# Designing a minibinder for the DHHA1 domain-containing protein: how each part of the interface responds to change

The target is a DHHA1 domain-containing protein from Archaea, and the sequence used may be only one domain of it. The binder is a 90-residue minibinder. Structures and outcomes alike are computed, not measured: they are plausible predictions from a structural model that no experiment has confirmed.

Target sequence: MVRYLHPELPFICVNESEGILKVSARGTRELVSKGLDLSFALREAAGAVSGNGGGHNVASGASIPLGSTEEFLSIADRIIGEQLRKNASGKAK

Starting binder sequence: DLYGREEGDDYSLRLWIRNEGDYWRLIVRLNVRAGGTGSSLTVVIFSRDKDLLKEVADKILEAVKNEKNPSKLAELIENILEDIVDELNN

Structure prediction before any mutation:
């Protein structure tokens, strides 16, 4: 079984430095073709915490208020989890 | 459960791998207290392949062990993840 044939490593980084919370997210083109949409996930999650988010479906960013990291990640994680669950319909090999 | 950790005078790093049913999650928490203003990095990484997440976690742990400047740790971790995703894209 070849691990490198499973392109399922979307990630979200929240970097807090000097009173600024910057978010970045990355995914793969294969996951996007199967329903991953990071721009949607970051836009929705950032909007819910009074931040701003968006970008491309494989590479997105956001700015969110100090103290909102856990709430933002909880929302984004739920959205991405739902996106990944929809893609699981093709999981049988 | 806690998968791994690294600690230095000016930083702490902790990693967890958790089962979420249909997929696994690697959670990375870095706190840096160098200089006076603290900083933190939180990363959540998703995969249906737990062994792939272990490989990612091990790469992060080893890279952090070898980095002597705590202010570079967040960029180091982000660069590792970017490189892995770039490899998966082609």
């Amino acid at each position: 079984m070849v691990r490198y044939l499973h392109p399922e490593l979307p990630f979200i980084c929240v970097n807090e430095s000097e009173g600024i919370l910057k978010v970045s997210a990355r995914g793969t083109r294969e996951l996007v073709s199967k329903g991953l949409d990071l721009s949607f996930a970051l836009r929705e999650a950032a909007g819910a915490v009074s931040g701003n988010g968006g970008g491309h479906n494989v590479a997105s960013g956001a700015s969110i208020p100090l103290g909102s990291t856990e709430e933002f990640l909880s929302i984004a994680d739920r959205i991405i989890g739902e996106q990944l669950r929809k893609n699981a319909s093709g999981k049988a090999k | 459960d806690l998968y791994g950790r690294e600690e230095g005078d000016d930083y702490s790093l902790r990693l967890w791998i958790r089962n979420e049913g249909d997929y696994w999650r690697l959670i990375v928490r870095l706190n840096v207290r160098a200089g006076g203003t603290g900083s933190s990095l939180t990363v959540v990484i998703f995969s249906r392949d737990k062994d792939l997440l272990k490989e990612v976690a091990d790469k992060i742990l080893e890279a952090v062990k070898n980095e002597k400047n705590p202010s570079k740790l967040a960029e180091l971790i982000e660069n590792i993840l970017e490189d892995i995703v770039d490899e998966l894209n082609n």

## The site and the starting interface

Where does the binder sit? Its strand 4 (residues 39 to 47) lies alongside a target strand. Backbone hydrogen bonds link binder Ser40, Thr42, Val44 and Phe46 to target Glu16, Val14, Ile12 and Pro10.

What surrounds that pairing? Binder Val43 and Ile45, with Leu52 and Val56 from helix 1 and Leu81, Val85 and Leu88 from helix 2, cover a largely nonpolar patch around target Leu9 and Phe11. On the other side, binder Thr42, Val44 and Phe46 face target helix residues, including Leu73, Asp77, Ile80 and Leu84. Charges sit around the edges: binder Arg25 pairs with target Asp77, Arg48 with Glu8, and Glu82 with Arg26.

Each mutant below is compared with the template, meaning the best design so far. The starting design is the first template.

## Strand 4 and the two helices

What happens at the end of strand 4 with Phe46→Arg?

Result: The substitution is expected to help, and the mutant becomes the new template. Phe46 rests against target Pro10, Asp77, Ile80 and Leu84. Arg46 keeps the backbone pairing and the contact with Pro10, gives up Ile80 and Leu84, and gains a salt bridge to Asp77 plus a side-chain hydrogen bond to that residue's backbone. Binder Arg25 loses its packing against Asp77. The likely reason is charge: a positive side chain suits acidic Asp77.

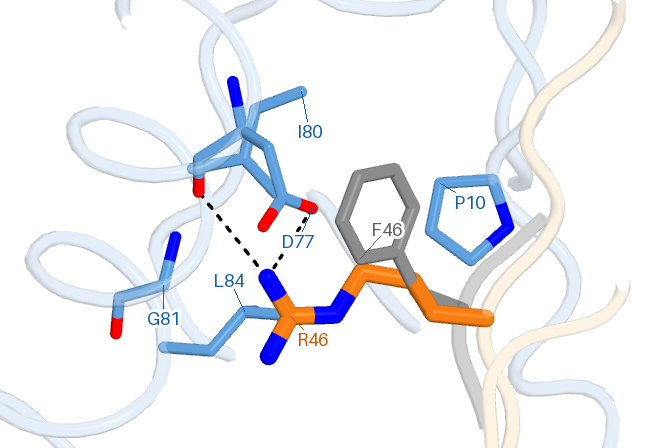
Close-up of Phe46→Arg with target Pro10, Asp77, Ile80, Gly81 and Leu84; the old side chain is gray, the new one orange and the target's residues blue. Only one of the repeated predictions is pictured each time, with dashes for its possible hydrogen bonds; the text follows the consensus of the predictions, so the two can differ.

How does the helical side of the interface respond to Leu52→Met + Ile84→Ala?

Result: This mutant is predicted to bind much more weakly, so the template stays. Leu52, in helix 1, covers target Leu9, while Met52 holds no lasting contact. In helix 2, Ile84 is only marginally near Leu9, and Ala84 is only marginally near Leu5. Binder Glu78 also loses its hydrogen bond to target Asn15, although Ser40 gains one to Glu16 and Thr42 now meets Thr69. Thinner nonpolar cover over Leu9 may explain the drop, but the two substitutions cannot be separated.

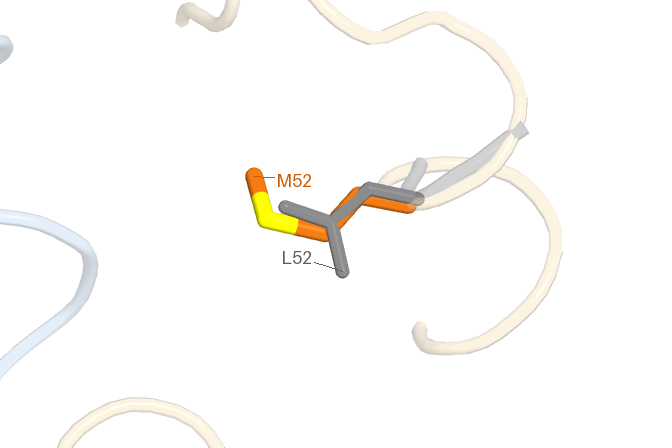
Close-up of Leu52→Met, with the old binder laid onto the new pose; no target residue is close enough to be drawn.

Can strand 4 take an aromatic ring near its start, through Leu41→Tyr?

Result: The mutant is expected to be a weaker binder, and the template is kept. Leu41 lies against target Asn15. Tyr41 keeps that contact and adds Cys13, so the local change looks like a gain. Meanwhile, binder Glu78 exchanges its hydrogen bond with Asn15 for one with Ser24. The contacts do not clearly explain the loss; the bulk of the ring may disturb its surroundings.

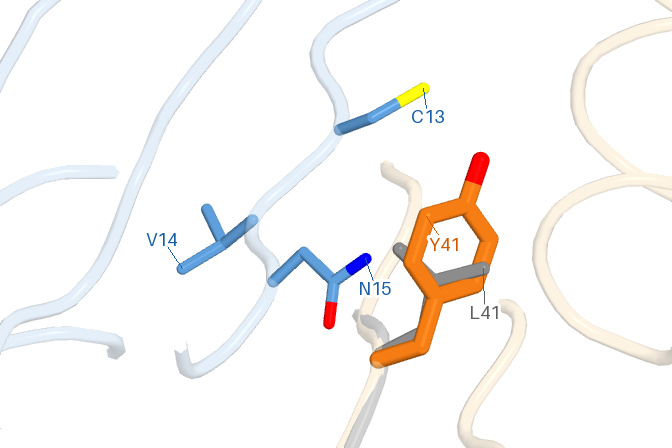
Close-up of Leu41→Tyr with target Cys13, Val14 and Asn15.

What does Leu88→His do near the end of helix 2?

Result: The substitution is computed to be unfavorable, and the template does not change. Leu88 nestles against target Pro7, Leu9 and Thr28, whereas His88 holds none of them steadily. Elsewhere, binder Val85 loses Phe11, and hydrogen bonds from Tyr23 to Asp77 and from Glu78 to Asn15 disappear. New contacts do form: Ser40 bonds to Glu16, Ser71 bonds to Asn15, and Leu41 reaches Cys13. Histidine is more polar than leucine, which probably suits this mostly nonpolar pocket less well.

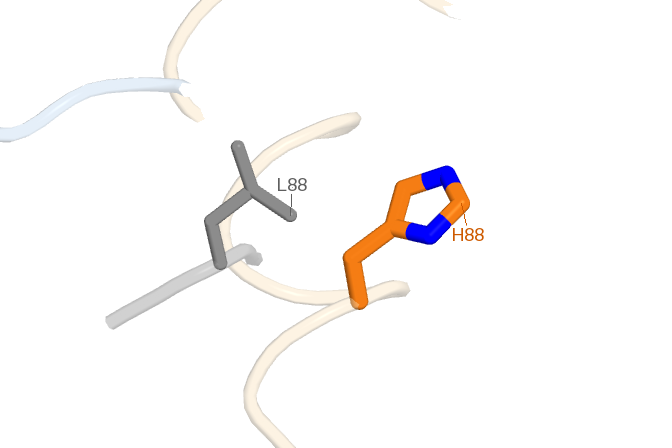
Close-up of Leu88→His, with the old binder laid onto the new pose; no target residue is close enough to be drawn.

What if three residues around the nonpolar patch change together, as Val43→Tyr + Val56→Arg + Val85→Ser?

Result: The combination is expected to hurt badly, and the template stands. In the template, Val43 covers target Phe11 and Cys13, Val85 covers Phe11 and Arg26, and Val56 lies at the margin of Leu9. The model cannot place the mutant with confidence, so its new contacts cannot be read. Putting a charge and a small polar group beside a nonpolar patch is a plausible cause, but no single substitution can be blamed.

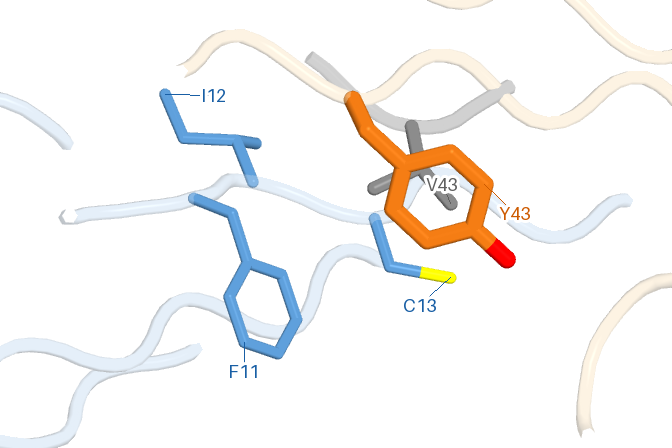
Close-up of Val43→Tyr with target Phe11, Ile12 and Cys13.

Does more aromatic surface serve the same patch, with Val43→Tyr + Glu78→Trp + Asn90→Glu?

Result: This mutant, too, is predicted to bind far more weakly, leaving the template in place. Trp78 replaces a hydrogen bond to target Asn15 with broad contact across Phe11, Cys13, Ser24 and Arg26. Tyr43 keeps Cys13 but loses Phe11, and Glu90 loses a faint contact with Arg29. Binder Tyr23, Leu52 and Val85 gain Asp77, His6 and Thr28, respectively. Against this, Arg46 loses its backbone pairing with Pro10, Ser39 loses Ser17, and Thr42 loses Leu73. Perhaps the added bulk disturbs the strand pairing, though the three changes remain entangled.

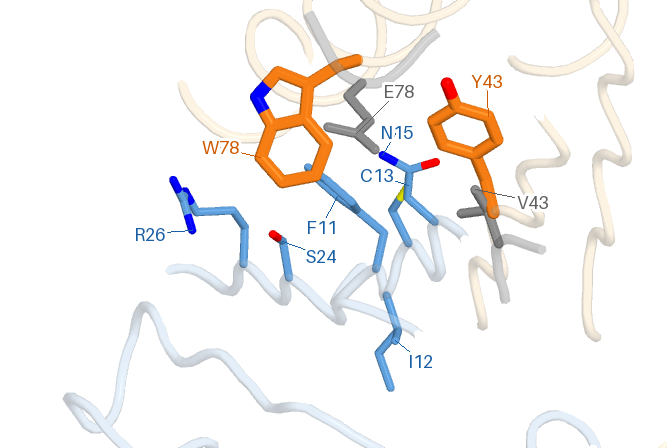
Close-up of Glu78→Trp and Val43→Tyr with target Phe11, Ile12, Cys13, Asn15, Ser24 and Arg26.

## The rim and its loops

Does the charge at the edge of helix 2 matter, as tested by Glu87→Gln?

Result: The substitution is computed to be neutral, and the template remains. Glu87 is only loosely near target Arg3, and Gln87 has no lasting contact. The opposite charges probably sit too far apart, or too loosely, to contribute much.

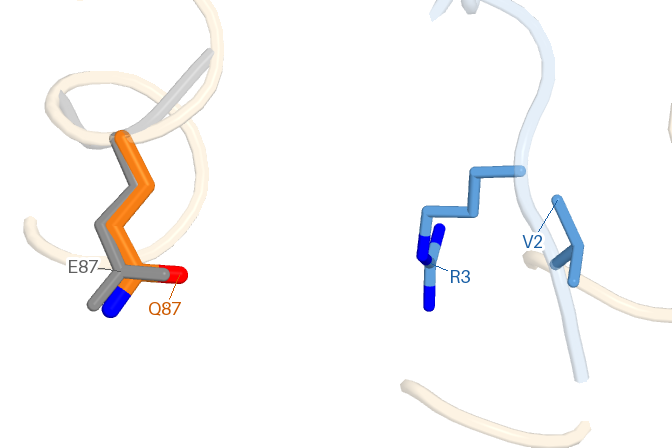
Close-up of Glu87→Gln with target Val2 and Arg3.

What does a nonpolar side chain do in the loop after strand 4, with Asp49→Leu?

Result: Little change is expected, so the template is retained. Asp49 has only a slight contact with target Tyr4, while Leu49 settles against His6. Binder Leu52 also reaches Val2, and the side chain of Asn89 bonds to the backbone of Gly27. These additions bring no clear predicted gain, and the contacts do not say why.

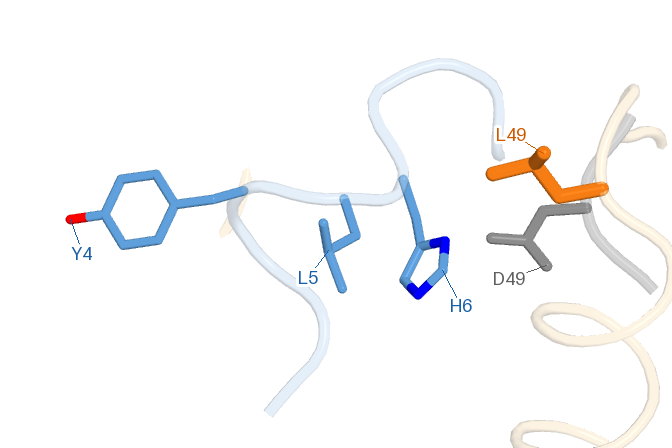
Close-up of Asp49→Leu with target Tyr4, Leu5 and His6.

Does a longer acid help in the loop before strand 3, through Asp22→Glu?

Result: The mutant is predicted to bind about as tightly as the template, which stays. Both side chains make the same faint contact with target Arg85. The charge is unchanged, and the extra length does not secure a firmer contact.

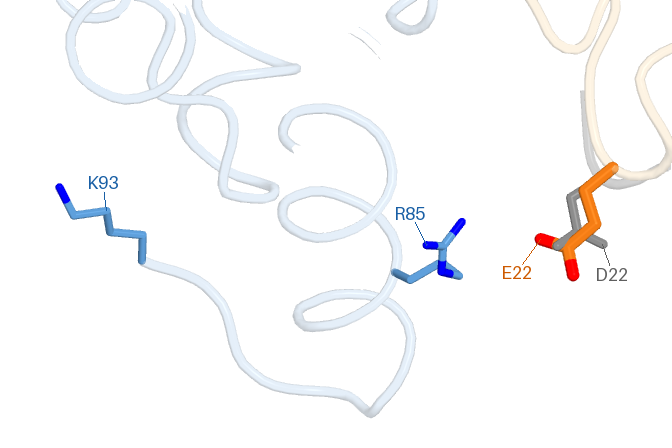
Close-up of Asp22→Glu with target Arg85 and Lys93.

## Between Phe11 and Arg26, and along the strand

How do strand 4 and helix 2 respond to Ile45→Val + Glu82→His?

Result: The pair is computed to be favorable, and this mutant becomes the template. Val45 keeps both of its predecessor's contacts, target Leu9 and Phe11. Glu82 forms a salt bridge with Arg26; His82 gives that up for a hydrogen bond to Arg26 and adds contact with Phe11. Binder Thr42 also reaches Thr69, and Arg48 contacts and hydrogen-bonds to His6. An aromatic, polar ring may suit a spot between Phe11 and Arg26, but the two substitutions are not tested apart.

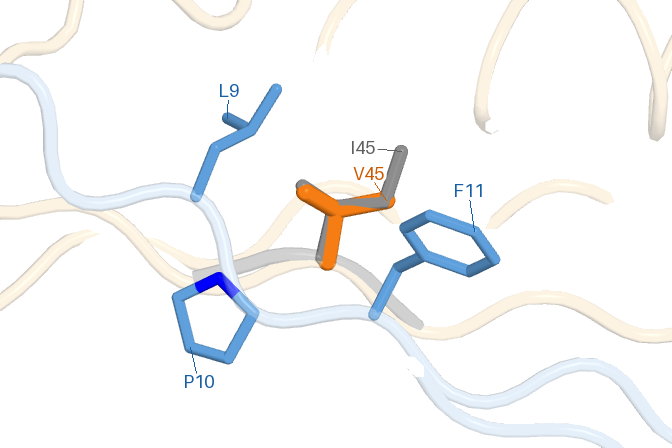
Close-up of Ile45→Val with target Leu9, Pro10 and Phe11.

What does one step up in size do in the middle of strand 4, with Val44→Leu?

Result: The mutant is expected to be a stronger binder and is carried forward as the template. The backbone pairing with target Ile12 is unchanged. The side-chain contact moves from Leu73 to Asp77, so the contacts shift without growing in number. The larger nonpolar side chain may fill the space beside the target helix better, but this is only an inference.

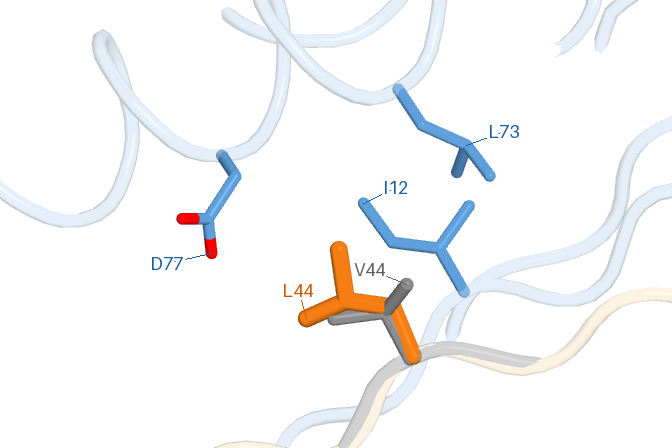
Close-up of Val44→Leu with target Ile12, Leu73 and Asp77.

What follows from three polar changes, Asp49→Ser + Lys59→Arg + Asn89→Asp?

Result: Together they are expected to help, and the mutant is the new template. Ser49 touches target Tyr4 and His6 only lightly, much as Asp49 touches His6. Residue 59 has no lasting contact before or after. Asp89 still meets Thr28 and Arg29, and its side chain still bonds to the backbone of Arg29, although the binder's own backbone hydrogen bond to Arg29 is lost. A negative charge near Arg29 could help, but the gain belongs to the set.

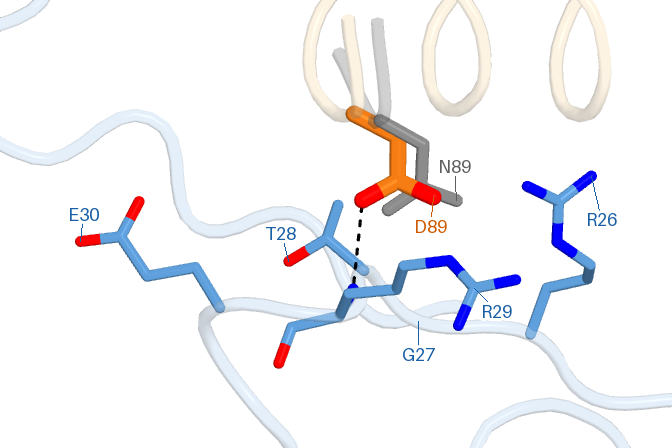
Close-up of Asn89→Asp with target Arg26, Gly27, Thr28, Arg29 and Glu30.

## The Asp77 corner and the helix faces

Can an aromatic residue with a hydroxyl serve at position 46, through Arg46→Tyr?

Result: The substitution is expected to hurt, and the template keeps Arg46. That arginine contacts target Pro10 and forms a salt bridge with Asp77, despite the like charge of nearby Arg85. Tyr46 keeps the backbone pairing, touches Pro10, Asp77, Ile80 and Leu84, and hydrogen-bonds to Asp77. Binder Asp22 gains Arg85, and Tyr23 gains Gly81 and Leu84. However, Tyr23 loses its hydrogen bond to Asp77, Thr42 loses Thr69, and Arg48 loses its hydrogen bond to His6. Tyrosine's lack of positive charge is the likely weakness beside Asp77.

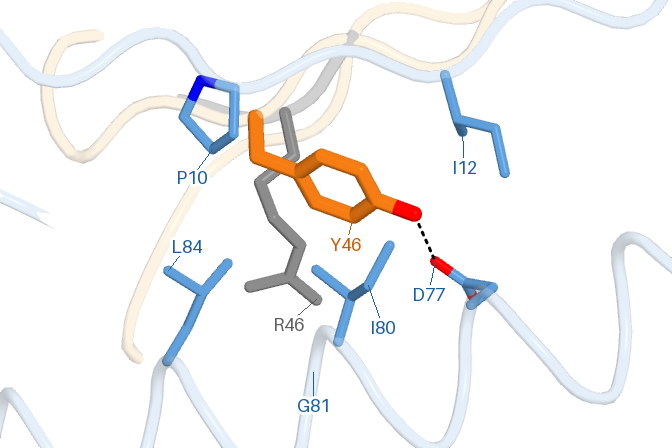
Close-up of Arg46→Tyr with target Pro10, Ile12, Asp77, Ile80, Gly81 and Leu84.

What happens across the strand and both helices with Ser39→Tyr + Leu52→Val + Val85→Gln?

Result: This mutant is predicted to bind much more weakly, and the template holds. Tyr39 keeps the contact with target Ser17. Val52 keeps Leu9 but loses Tyr4 and Pro7. Gln85 retains Phe11 and Arg26, adds Gly27 and Thr28, and bonds to the backbones of Leu9 and Arg26. Elsewhere, binder Ser47 loses its hydrogen bond to the backbone of Glu8, and Arg48 loses His6. The smaller nonpolar side chain at 52 may be part of the problem, but the set cannot be untangled.

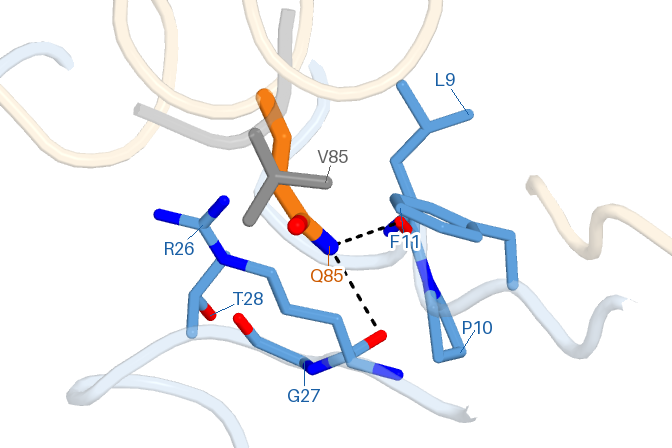
Close-up of Val85→Gln with target Leu9, Pro10, Phe11, Arg26, Gly27 and Thr28.

Is there use for a larger side chain in helix 2, with Ala74→Val?

Result: The substitution is computed to be neutral, and the template is unchanged. Both residues lie at the margin of target Asn15. Binder Glu78 loses its hydrogen bond to Asn15, and Leu88 loses Pro7, yet the predicted outcome hardly moves. The contacts do not explain why.

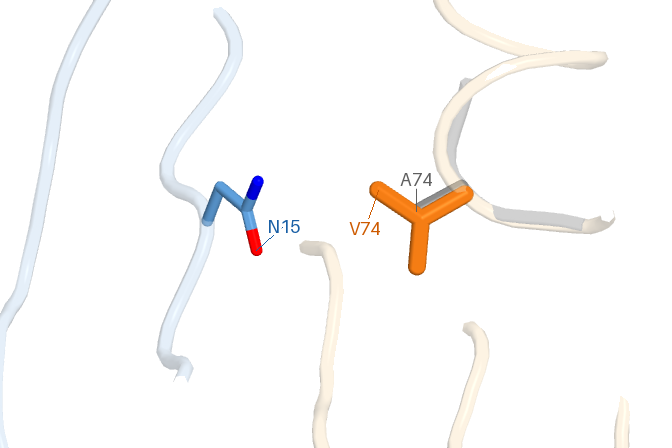
Close-up of Ala74→Val with target Asn15.

Does side-chain shape matter in helix 1, with Leu53→Ile?

Result: Hardly any difference is expected, and the template stays. Leu53 and Ile53 make the same marginal contact with target Leu9. They are alike in size and polarity, which fits the small effect.

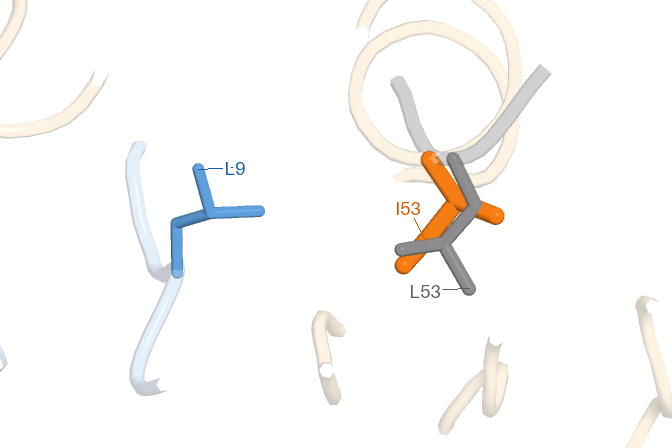
Close-up of Leu53→Ile with target Leu9.

Can the two polar edges be simplified, using Arg48→Asn + Asp89→Ser?

Result: The mutant is predicted to bind about as tightly as the template, which is kept. Arg48 contacts and hydrogen-bonds to target His6 and forms a salt bridge with Glu8, but it also sits near the like charge of Lys34. Asn48 touches Glu8 and bonds to the backbones of His6 and Glu8. Ser89 retains only faint contacts with Arg26 and Thr28, losing Asp89's hydrogen bond to Arg29. Binder Arg46 gains Ile80, while Leu52 loses Pro7. Asn48's new hydrogen bonds may offset the lost charge pairing.

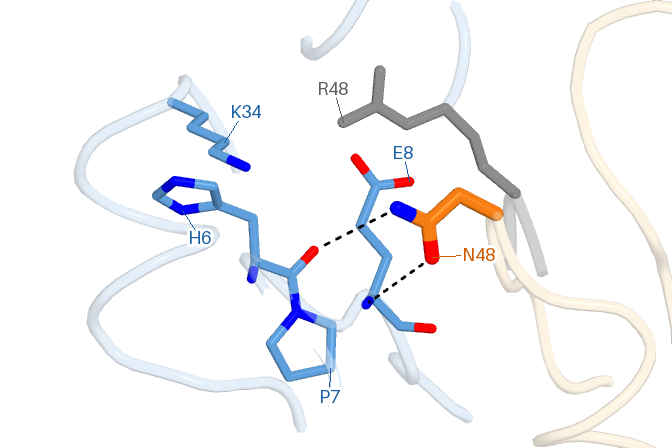
Close-up of Arg48→Asn with target His6, Pro7, Glu8 and Lys34.

## The final design

Which design is best overall? It is the mutant that gained Asp49→Ser + Lys59→Arg + Asn89→Asp, built on Phe46→Arg, Ile45→Val + Glu82→His and Val44→Leu. It is expected to be a far stronger binder than the starting design, and its interface is modelled with confidence.

Final binder sequence: DLYGREEGDDYSLRLWIRNEGDYWRLIVRLNVRAGGTGSSLTVLVRSRSKDLLKEVADRILEAVKNEKNPSKLAELIENILHDIVDELDN

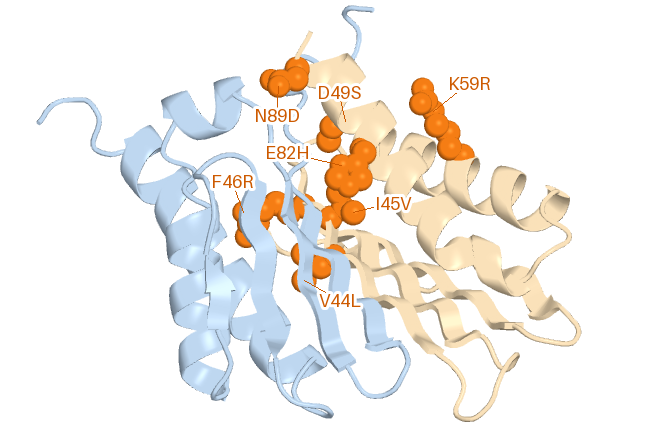
The whole final complex, with the target pale blue, the binder pale orange and the side chains that differ from the start shown as orange spheres.

## What this target wants from a binder

Which positions carry the interface? The predictions favor a binder strand paired with target residues 10 to 16, flanked by helices that cover Leu9 and Phe11. Leucine is preferred to histidine at 88 and to tyrosine at 41. Leucine at 52 and valine at 43 and 85 also look worth keeping, though every change there was tested alongside others.

Where does charge or size matter? Beside target Asp77, position 46 favors arginine over both phenylalanine and tyrosine, which points to positive charge. At 44, leucine is favored over valine. Histidine at 82, between Phe11 and Arg26, appears in a favorable pair, so its own share is unknown.

What is best avoided? The predictions advise against polar or charged groups facing the Leu9 and Phe11 patch, and against bulky aromatics along the strand, with less certainty where changes were combined. New contacts alone are a poor guide, since several mutants gain them and are still predicted to bind more weakly.

Where is there freedom? Positions 22, 53, 74 and 87 tolerate the single substitutions tried, as does 49 with leucine. Positions 48 and 89 tolerate their joint change. These rim and marginal sites seem better suited to tuning other properties than to seeking tighter predicted binding.